# Reshaping an antibody Fv against an Akkermansia helix-turn-helix protein

The starting design was an antibody Fv of 225 residues, modelled with loops from both its heavy chain (HC) and light chain (LC) resting on a helix-turn-helix protein from Akkermansia glycaniphila. Every structure and outcome described here came from computed predictions of the interface, and no affinity was measured.

Target sequence, possibly one domain of the full protein: MEQKRIGLNIIGENLRRIRKSKKWTQTALIAHCQIMGWQLSRESLAKVETGLRRVNDAEVCLFAKVLRCPIDALMEGADEFLLAVARHGPDVS

Starting design: VH: QVQLQQSGPELEKPGASVKISCKASGYTFTSHGINWVKQSHGKSLEWIGLIQPNNGNPSYNQKFRGKATLTVDKSSSTAYMDLLSLTSEDSAVYFCARNSINNLSADYWGSGTPVTVSS VL: DIELTQSPAIMSASPGEKVTMTCSASSSVNYVHWYQQKSGTSPKRWIYDNSKLASGVPGRFSGSGSGNSYSLTISSVEAEDDATYYCQQLHDTTFTFGSGTKVEIK

The predicted pose of the binder on its target:
Amino acid sequence: MEQKRIGLNIIGENLRRIRKSKKWTQTALIAHCQIMGWQLSRESLAKVETGLRRVNDAEVCLFAKVLRCPIDALMEGADEFLLAVARHGPDVS
Amino acid sequence: QVQLQQSGPELEKPGASVKISCKASGYTFTSHGINWVKQSHGKSLEWIGLIQPNNGNPSYNQKFRGKATLTVDKSSSTAYMDLLSLTSEDSAVYFCARNSINNLSADYWGSGTPVTVSS
Amino acid sequence: DIELTQSPAIMSASPGEKVTMTCSASSSVNYVHWYQQKSGTSPKRWIYDNSKLASGVPGRFSGSGSGNSYSLTISSVEAEDDATYYCQQLHDTTFTFGSGTKVEIK
Repeated sequence: MEQKRIGLNIIGENLRRIRKSKKWTQTALIAHCQIMGWQLSRESLAKVETGLRRVNDAEVCLFAKVLRCPIDALMEGADEFLLAVARHGPDVS
Repeated sequence: QVQLQQSGPELEKPGASVKISCKASGYTFTSHGINWVKQSHGKSLEWIGLIQPNNGNPSYNQKFRGKATLTVDKSSSTAYMDLLSLTSEDSAVYFCARNSINNLSADYWGSGTPVTVSS
Repeated sequence: DIELTQSPAIMSASPGEKVTMTCSASSSVNYVHWYQQKSGTSPKRWIYDNSKLASGVPGRFSGSGSGNSYSLTISSVEAEDDATYYCQQLHDTTFTFGSGTKVEIK
């Protein structure tokens, strides 16, 4: 088995696991996002789940609401990846 | 306090159209979808559709495609429903209701707009 | 579309009686909401997420169920409970209401 690459977000693997545990397809998850008012494409969801797309704090909250899970469930097991995923460049805020 | 203020009763002839308004106050209009619901006299509630004020995207019950059109005006915090090609079967009370972001229930309801279609 | 069938359609009760009404789904759903509508008024959210009481709803109300079968119970009915109760689901992108149960208090 190949080792998971460090990606651009810390939630993608947990998001996929939780979605699959509810027997939801990616299309079903996207449909629920859209009725909540969140225009998330299937392509974007696929990139989030595989770590190819960054996720902001609002998006983490929205995923938790859609999946009806605690935010902590999306963060589970992420400690060793935090520094690798976080931006280290100048703060532009 | 969250309020949804609907426009007043409508009396129309068959074949006409009507536009019903639902003005929201007491919350950030773009933070919640607005449901539209039909209640025919003595009958159950029928979901017509949901409009998302943040992006203007509607979702419709298939039964009401071509009958109802949902729109929003963000500057006035108002949702609208147009009913087209009215028939006597469109006579009902029409409600708007706010969609809860947490559980997708209809957490606050307007007072209803009666529409009567008579020949 | 998932259909919700409520039973009974109409029931009568005397003050103090326990009443139970059901909402049956044509396919399994995860969450059902309930609304109370008094004659001539708008519906009000009453119970959400199967069993959670909306703000201001008396403790004599309870909701239960899972899968295809959900119920609303009033442990000791009062005159103010005279209303029609509707269930609702949103398992897919379509919201569906039940047929309603009218509770008449003698």

Residues are numbered sequentially along each chain, without an antibody numbering scheme. Binder residues carry HC or LC, and all others belong to the target.

The interface centred on Ile35, a hydrophobic residue in a target helix, which was surrounded by HC Leu50, HC Leu104, LC Thr93 and LC Phe95. LC Thr93 also touched Ala31, and HC Ile101 lay against Met36. Where the helix gave way to a loop, HC Gln52 hydrogen-bonded to the backbone of Gln34 and Ile35, and HC Asn54 to that of Gly37. Two basic target residues completed the site: Lys65 formed a hydrogen bond with HC Asn102, while Arg68 rested against LC Tyr31 and made a salt bridge with LC Asp49.

## Round 1: HC 50 and 102, LC 31 and 91

HC Leu50Phe/Asn102Ser with LC Tyr31Glu/His91Asp ranked far lower than the starting design, which remained the baseline. The replacements altered partners of Ile35, Lys65 and Arg68 at once, and only LC His91 had lacked a steady contact. The variant could not be placed reliably on the target, so its contacts were unknown and no single replacement could be blamed.

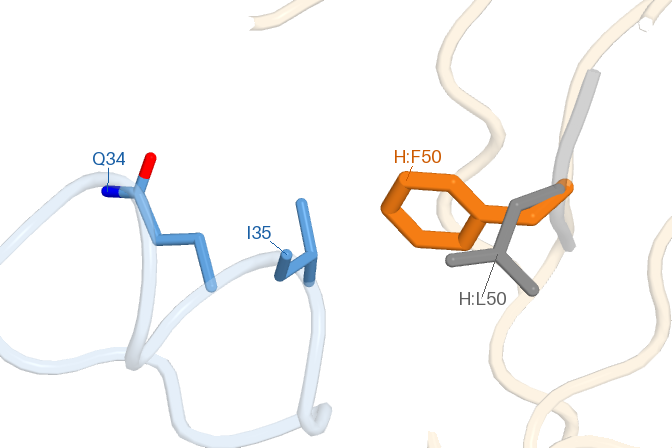
HC Leu50Phe is laid onto the earlier design's pose beside Gln34 and Ile35, with the old side chain in gray, the new one in orange and target residues in blue. Here and below, any dashes link polar atoms that lie close in one sampled model; some don't hold up in repeat predictions, and the text doesn't count them.

## Round 2: HC 104

HC Leu104Met increased predicted affinity and became the baseline. Leucine had touched Ile35, whereas methionine reached both Ile35 and Met36. Its longer, flexible side chain probably covered this hydrophobic patch more fully, enough to outweigh the loss of the hydrogen bond from HC Gln52 to the Gln34 backbone.

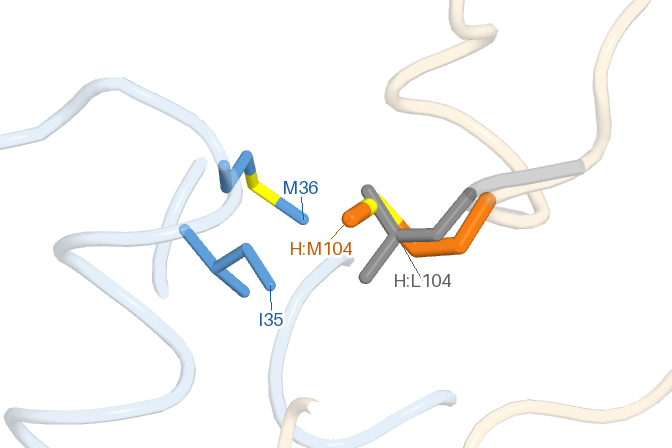
HC Leu104Met is shown with target Ile35 and Met36.

## Round 3: HC 99 and 104

HC Asn99Leu/Met104Phe underperformed the baseline by a wide margin in silico and was dropped. HC Leu99 met Ile35, where the asparagine had made no steady contact, and HC Phe104 touched Ile35 and Met36 as methionine had. However, HC Ile101 came away from Met36 and Lys65, and LC Phe95 from Ile35. The new side chains may together have crowded out their neighbours, but their separate effects could not be told apart.

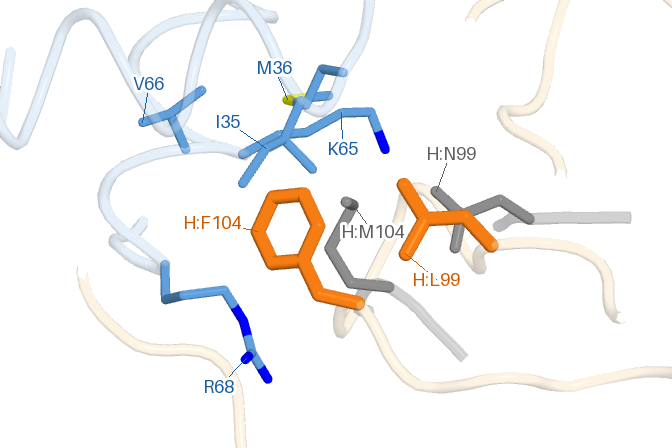
HC Asn99Leu/Met104Phe is shown with target Ile35, Met36, Lys65, Val66 and Arg68.

## Round 4: HC 54 and LC 93

With HC Asn54Thr and LC Thr93Trp, the design was expected to be a much weaker binder, and the baseline stood. HC Asn54 had bonded to the Gly37 backbone, and LC Thr93 had fitted against Ala31, His32 and Ile35. No dependable pose emerged for the variant. Tryptophan may have been too large for a spot so close to the helix, although it was not tested alone.

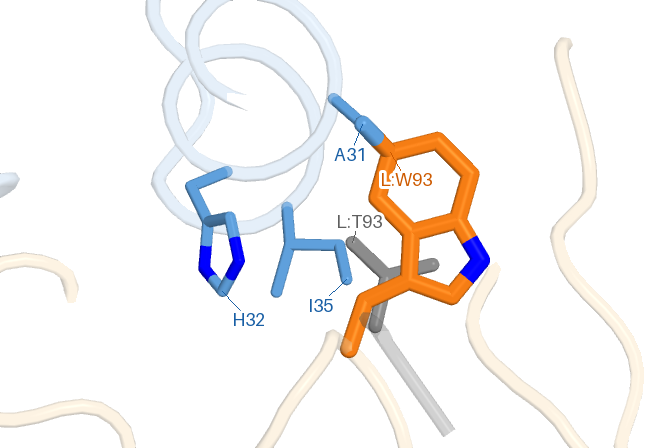
LC Thr93Trp is shown with target Ala31, His32 and Ile35.

## Round 5: HC 55

HC Asn55Gln ranked worse than the baseline and was not kept. The asparagine had grazed Gly37 and Gln39, and the longer glutamine only brushed Gln39. Elsewhere, HC Asn54 lost its bond to Gly37, HC Trp47 met Ile35, and hydrogen bonds appeared between HC Gln52 and the Met36 backbone and between the LC His91 backbone and His32. This mixture of gains and losses did not clearly explain the decline.

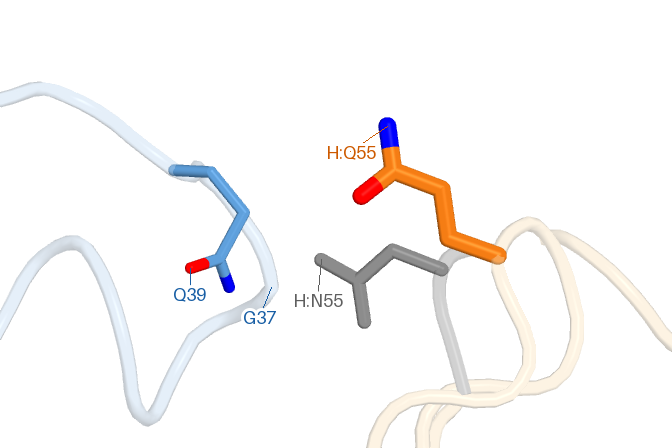
HC Asn55Gln is shown with target Gly37 and Gln39.

## Round 6: HC 101

Predicted affinity decreased sharply with HC Ile101Glu, leaving the baseline unchanged. Isoleucine had lain against Met36 and Lys65. Glutamate left Met36 and scarcely reached Lys65, forming no salt bridge despite the opposite charges.

HC Met104 also lost Ile35, and LC Thr93 lost His32. The bond to Gly37 passed from HC Asn54 to HC Asn55, while HC Gln52 gained contact with Met36 and HC Asn102 with Arg68. The likeliest reading was that a charged group suited this partly hydrophobic spot poorly.

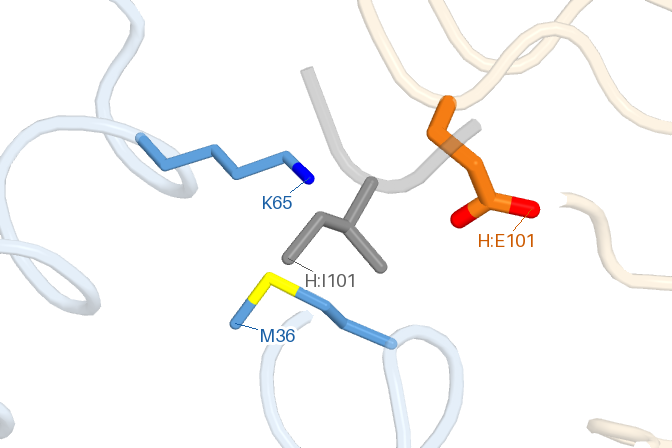
HC Ile101Glu is shown with target Met36 and Lys65.

## Round 7: LC 49

LC Asp49Trp ranked far below the baseline and was discarded. Tryptophan still lay against Arg68, but the aspartate's salt bridge was gone. LC Leu90 gained contact with Ile35, while HC Ile101 lost Lys65 and LC Thr93 lost His32. Aromatic rings can pair well with arginine, yet here a ring appeared to be a poor substitute for a negative charge.

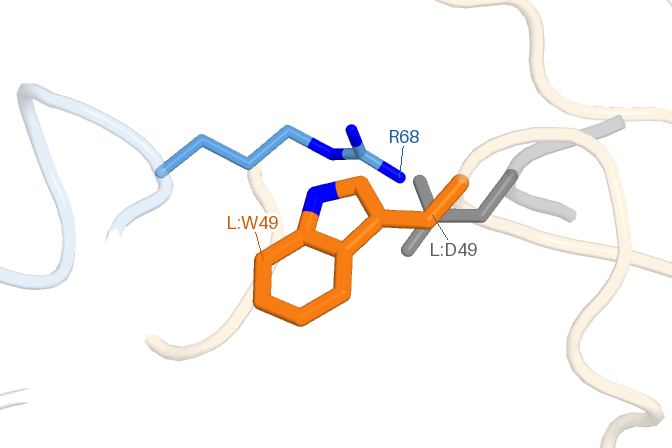
LC Asp49Trp is shown with target Arg68.

## Round 8: HC 59, 103 and 104, LC 90

HC Ser59Tyr/Asn103Asp/Met104Phe with LC Leu90Asp outperformed the baseline in silico, and all four replacements were carried forward.

HC Ser59 had only skimmed Ile35. The tyrosine lay against Gln34 and Ile35 and hydrogen-bonded to Gln39 and the Gln34 backbone. HC Phe104 kept methionine's contacts with Ile35 and Met36 and added His32, Val66 and Arg68. HC Asp103 turned a marginal contact with Arg68 into a hydrogen bond through its own backbone. LC Asp90, replacing a leucine with no steady contact, made a salt bridge to Arg68 and a backbone hydrogen bond to His32.

Nearby, HC Gln52 engaged Met36 and LC Asn30 bonded to the Lys22 backbone, while HC Ile101 lost Met36 and Lys65 and LC Thr93 lost His32. Broader aromatic packing and better charge pairing plausibly drove the gain, but no replacement could be credited alone. HC Phe104 had reached less of the target in round 3, suggesting that its fit depended on its neighbours.

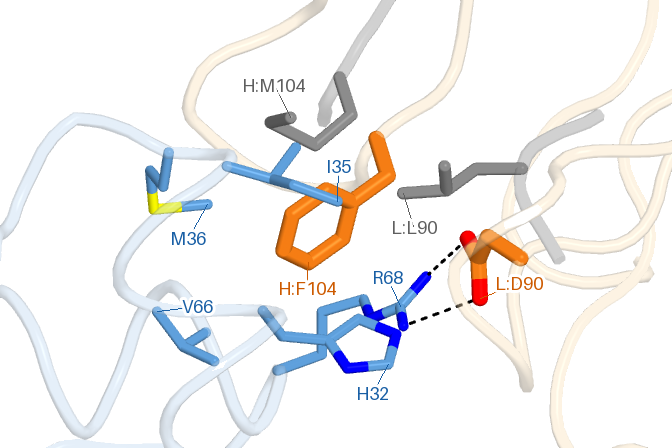
HC Met104Phe and LC Leu90Asp are shown with target His32, Ile35, Met36, Val66 and Arg68.

## Round 9: LC 30

LC Asn30Arg was expected to be a far weaker binder than the new baseline and was set aside. Asparagine had both touched Lys22 and hydrogen-bonded to its backbone. Arginine kept the contact without the bond, and LC Thr93 shifted from Ile35 to His32. The missing bond and a positive charge placed beside a lysine may both have contributed.

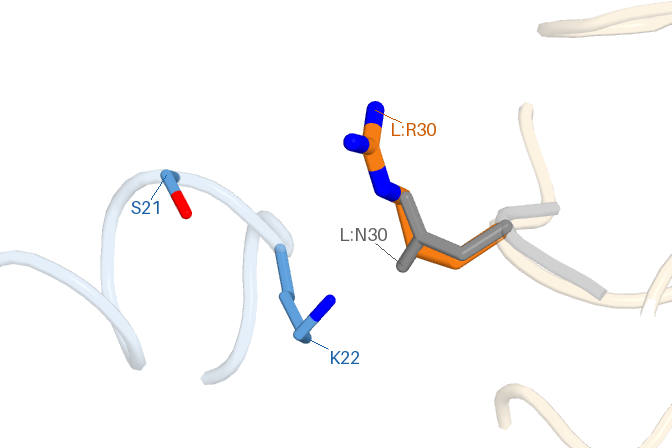
LC Asn30Arg is shown with target Ser21 and Lys22.

## Round 10: HC 104 and LC 91

HC Phe104Tyr with LC His91Ala ranked much worse, so the baseline was retained. Tyrosine preserved most of the phenylalanine's contacts but exchanged packing against Val66 for a hydrogen bond to its backbone. LC His91 had made backbone hydrogen bonds to Trp24 and His32, and alanine kept only the first. HC Gln52 also lost its hold on Met36, and LC Tyr31 its bond to Lys22. Either the added hydroxyl or the missing histidine ring could have unsettled the fit.

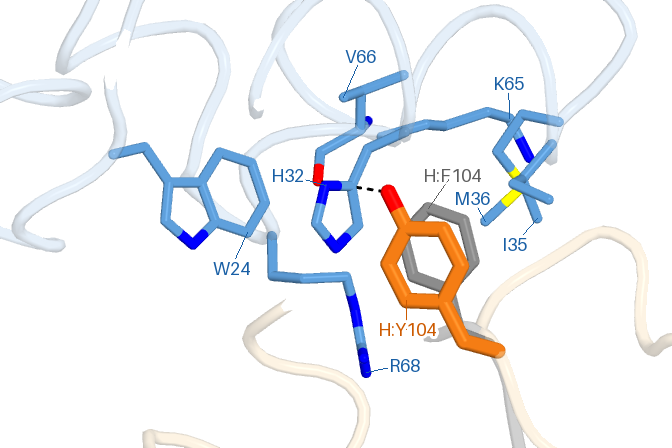
HC Phe104Tyr is shown with target Trp24, His32, Ile35, Met36, Lys65, Val66 and Arg68.

## Round 11: HC 59, 103 and 104, LC 30

HC Tyr59Gly/Asp103Leu/Phe104Ala with LC Asn30Gly brought a large decrease in predicted affinity, and none of the replacements was kept. They removed two aromatic rings from around Ile35 and changed residues that had bonded to Arg68 and Lys22. The variant's position on the target was uncertain. Lost packing surface was a likely cause, and the glycines may also have loosened the backbone.

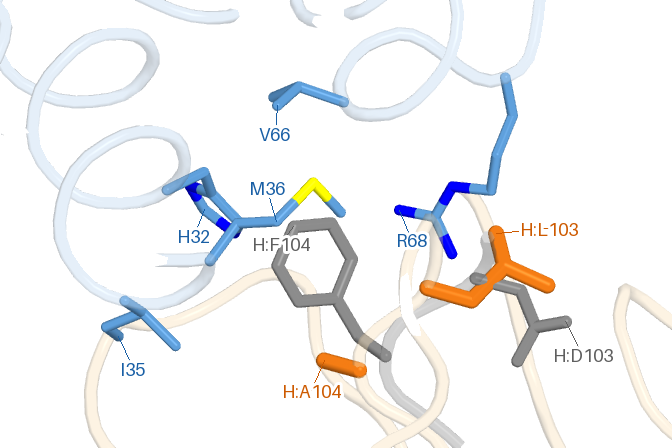
HC Asp103Leu/Phe104Ala is laid onto the earlier design's pose with target His32, Ile35, Met36, Val66 and Arg68.

## Round 12: HC 52, 54 and 59, LC 90

HC Gln52Asn/Asn54Ile/Tyr59Ser with LC Asp90Leu underperformed heavily in silico, and the baseline stayed. The three original HC residues had hydrogen-bonded along the target backbone from Gln34 to Gly37, and LC Asp90 had paired with Arg68. Shorter or nonpolar side chains probably could not sustain this network, though the variant gave no trustworthy pose in which to check.

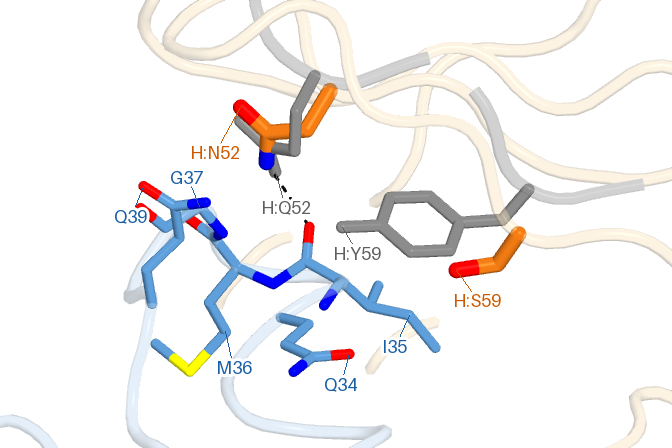
HC Gln52Asn/Tyr59Ser is shown with target Gln34, Ile35, Met36, Gly37 and Gln39.

## Round 13: HC 54 and LC 91

HC Asn54Phe with LC His91Tyr ranked higher and became the baseline. LC Tyr91 kept the backbone hydrogen bonds to Trp24 and His32, added packing against Lys23 and Trp24, and bonded to the Lys23 backbone. HC Phe54 gave up the asparagine's bond to Gly37 and hardly met that residue, while HC Leu50 and LC Thr93 lost contact with Ile35.

The contacts pointed to the wider hold on the Lys23 and Trp24 loop as a possible source of the gain, but neither replacement was tested alone. The bond to Gly37 was evidently dispensable in this setting.

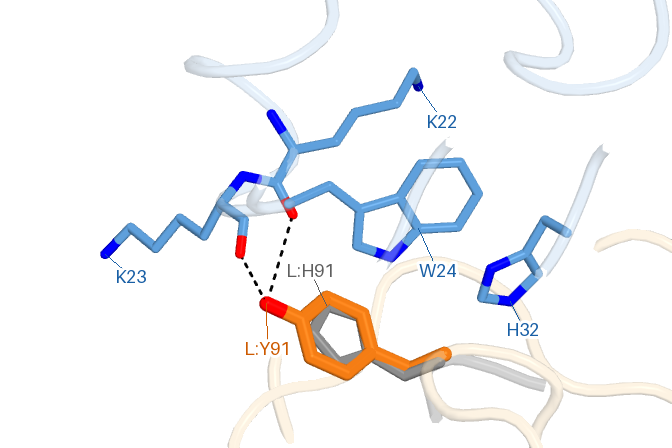
LC His91Tyr is shown with target Lys22, Lys23, Trp24 and His32.

## Round 14: HC 54, 59 and 104, LC 90

The variant carrying HC Phe54Asn/Tyr59Ser/Phe104Pro and LC Asp90Leu was expected to be a much weaker binder and was not adopted. Three replacements restored starting residues, removing among other things the tyrosine against Gln34 and Ile35 and an aspartate paired with Arg68. Proline took away the central ring at HC 104 and may have distorted that loop. With no reliable placement on the target, these explanations remained inferences.

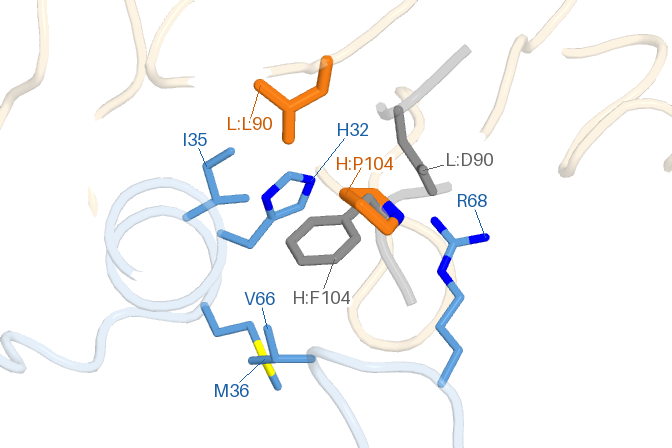
HC Phe104Pro and LC Asp90Leu are shown with target His32, Ile35, Met36, Val66 and Arg68.

## Round 15: HC 104

HC Phe104Tyr on its own ranked far worse than the baseline, which kept its phenylalanine. As in round 10, tyrosine still touched His32, Ile35, Met36 and Arg68, but bonded to the Val66 backbone instead of packing against that residue. HC Tyr59 lost its bond to the Gln34 backbone, and LC Asn30 let go of Lys22. Making room for a single hydroxyl may have shifted the binder enough to cost more elsewhere than the new bond returned.

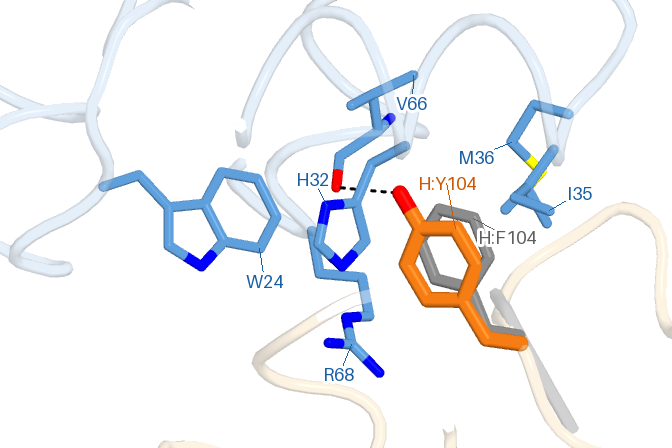
HC Phe104Tyr is shown with target Trp24, His32, Ile35, Met36, Val66 and Arg68.

## The final design

The round 13 design was the best overall. It ranked far higher than the start, and its interface was predicted with confidence. It carried HC Asn54Phe/Ser59Tyr/Asn103Asp/Leu104Phe and LC Leu90Asp/His91Tyr.

Final design: VH: QVQLQQSGPELEKPGASVKISCKASGYTFTSHGINWVKQSHGKSLEWIGLIQPFNGNPYYNQKFRGKATLTVDKSSSTAYMDLLSLTSEDSAVYFCARNSINDFSADYWGSGTPVTVSS VL: DIELTQSPAIMSASPGEKVTMTCSASSSVNYVHWYQQKSGTSPKRWIYDNSKLASGVPGRFSGSGSGNSYSLTISSVEAEDDATYYCQQDYDTTFTFGSGTKVEIK

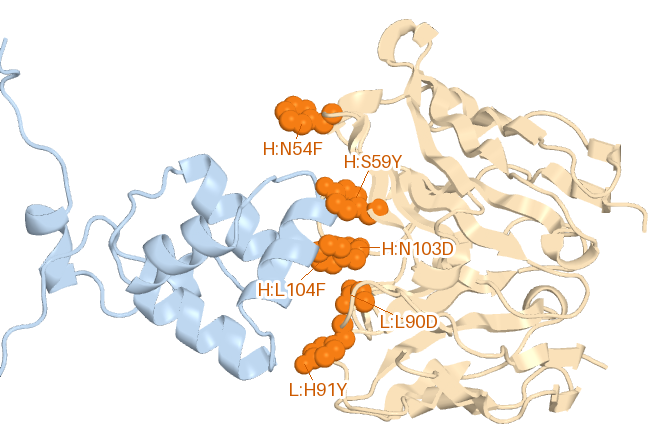
The whole final complex is shown with the target in pale blue, the binder in pale orange and the side chains that differ from the start as orange spheres.

## What this target wants from a binder

The predictions favored hydrophobic cover over Ile35 and Met36. In the best design this came from phenylalanine at HC 104, which also reached His32, Val66 and Arg68, supported by LC Phe95. Beside this core, glutamine at HC 52 and tyrosine at HC 59 combined packing with hydrogen bonds to the target backbone.

Around Arg68, they favored negative charge at LC 49 and LC 90 alongside the ring of LC Tyr31. The stretch from Lys22 to Trp24 suited neutral side chains able to form hydrogen bonds, namely LC Asn30, LC Tyr31 and LC Tyr91. HC Asn102 played a similar part at Lys65. Several of these residues arrived in groups or were never varied alone, so the evidence supported them as a set.

Single replacements gave the clearest guidance on what to avoid: tyrosine at HC 104, glutamate at HC 101, tryptophan in place of the acid at LC 49, arginine at LC 30 and, less severely, glutamine at HC 55. The predictions also strongly disfavored stripping several aromatic or polar contacts from the interface at once.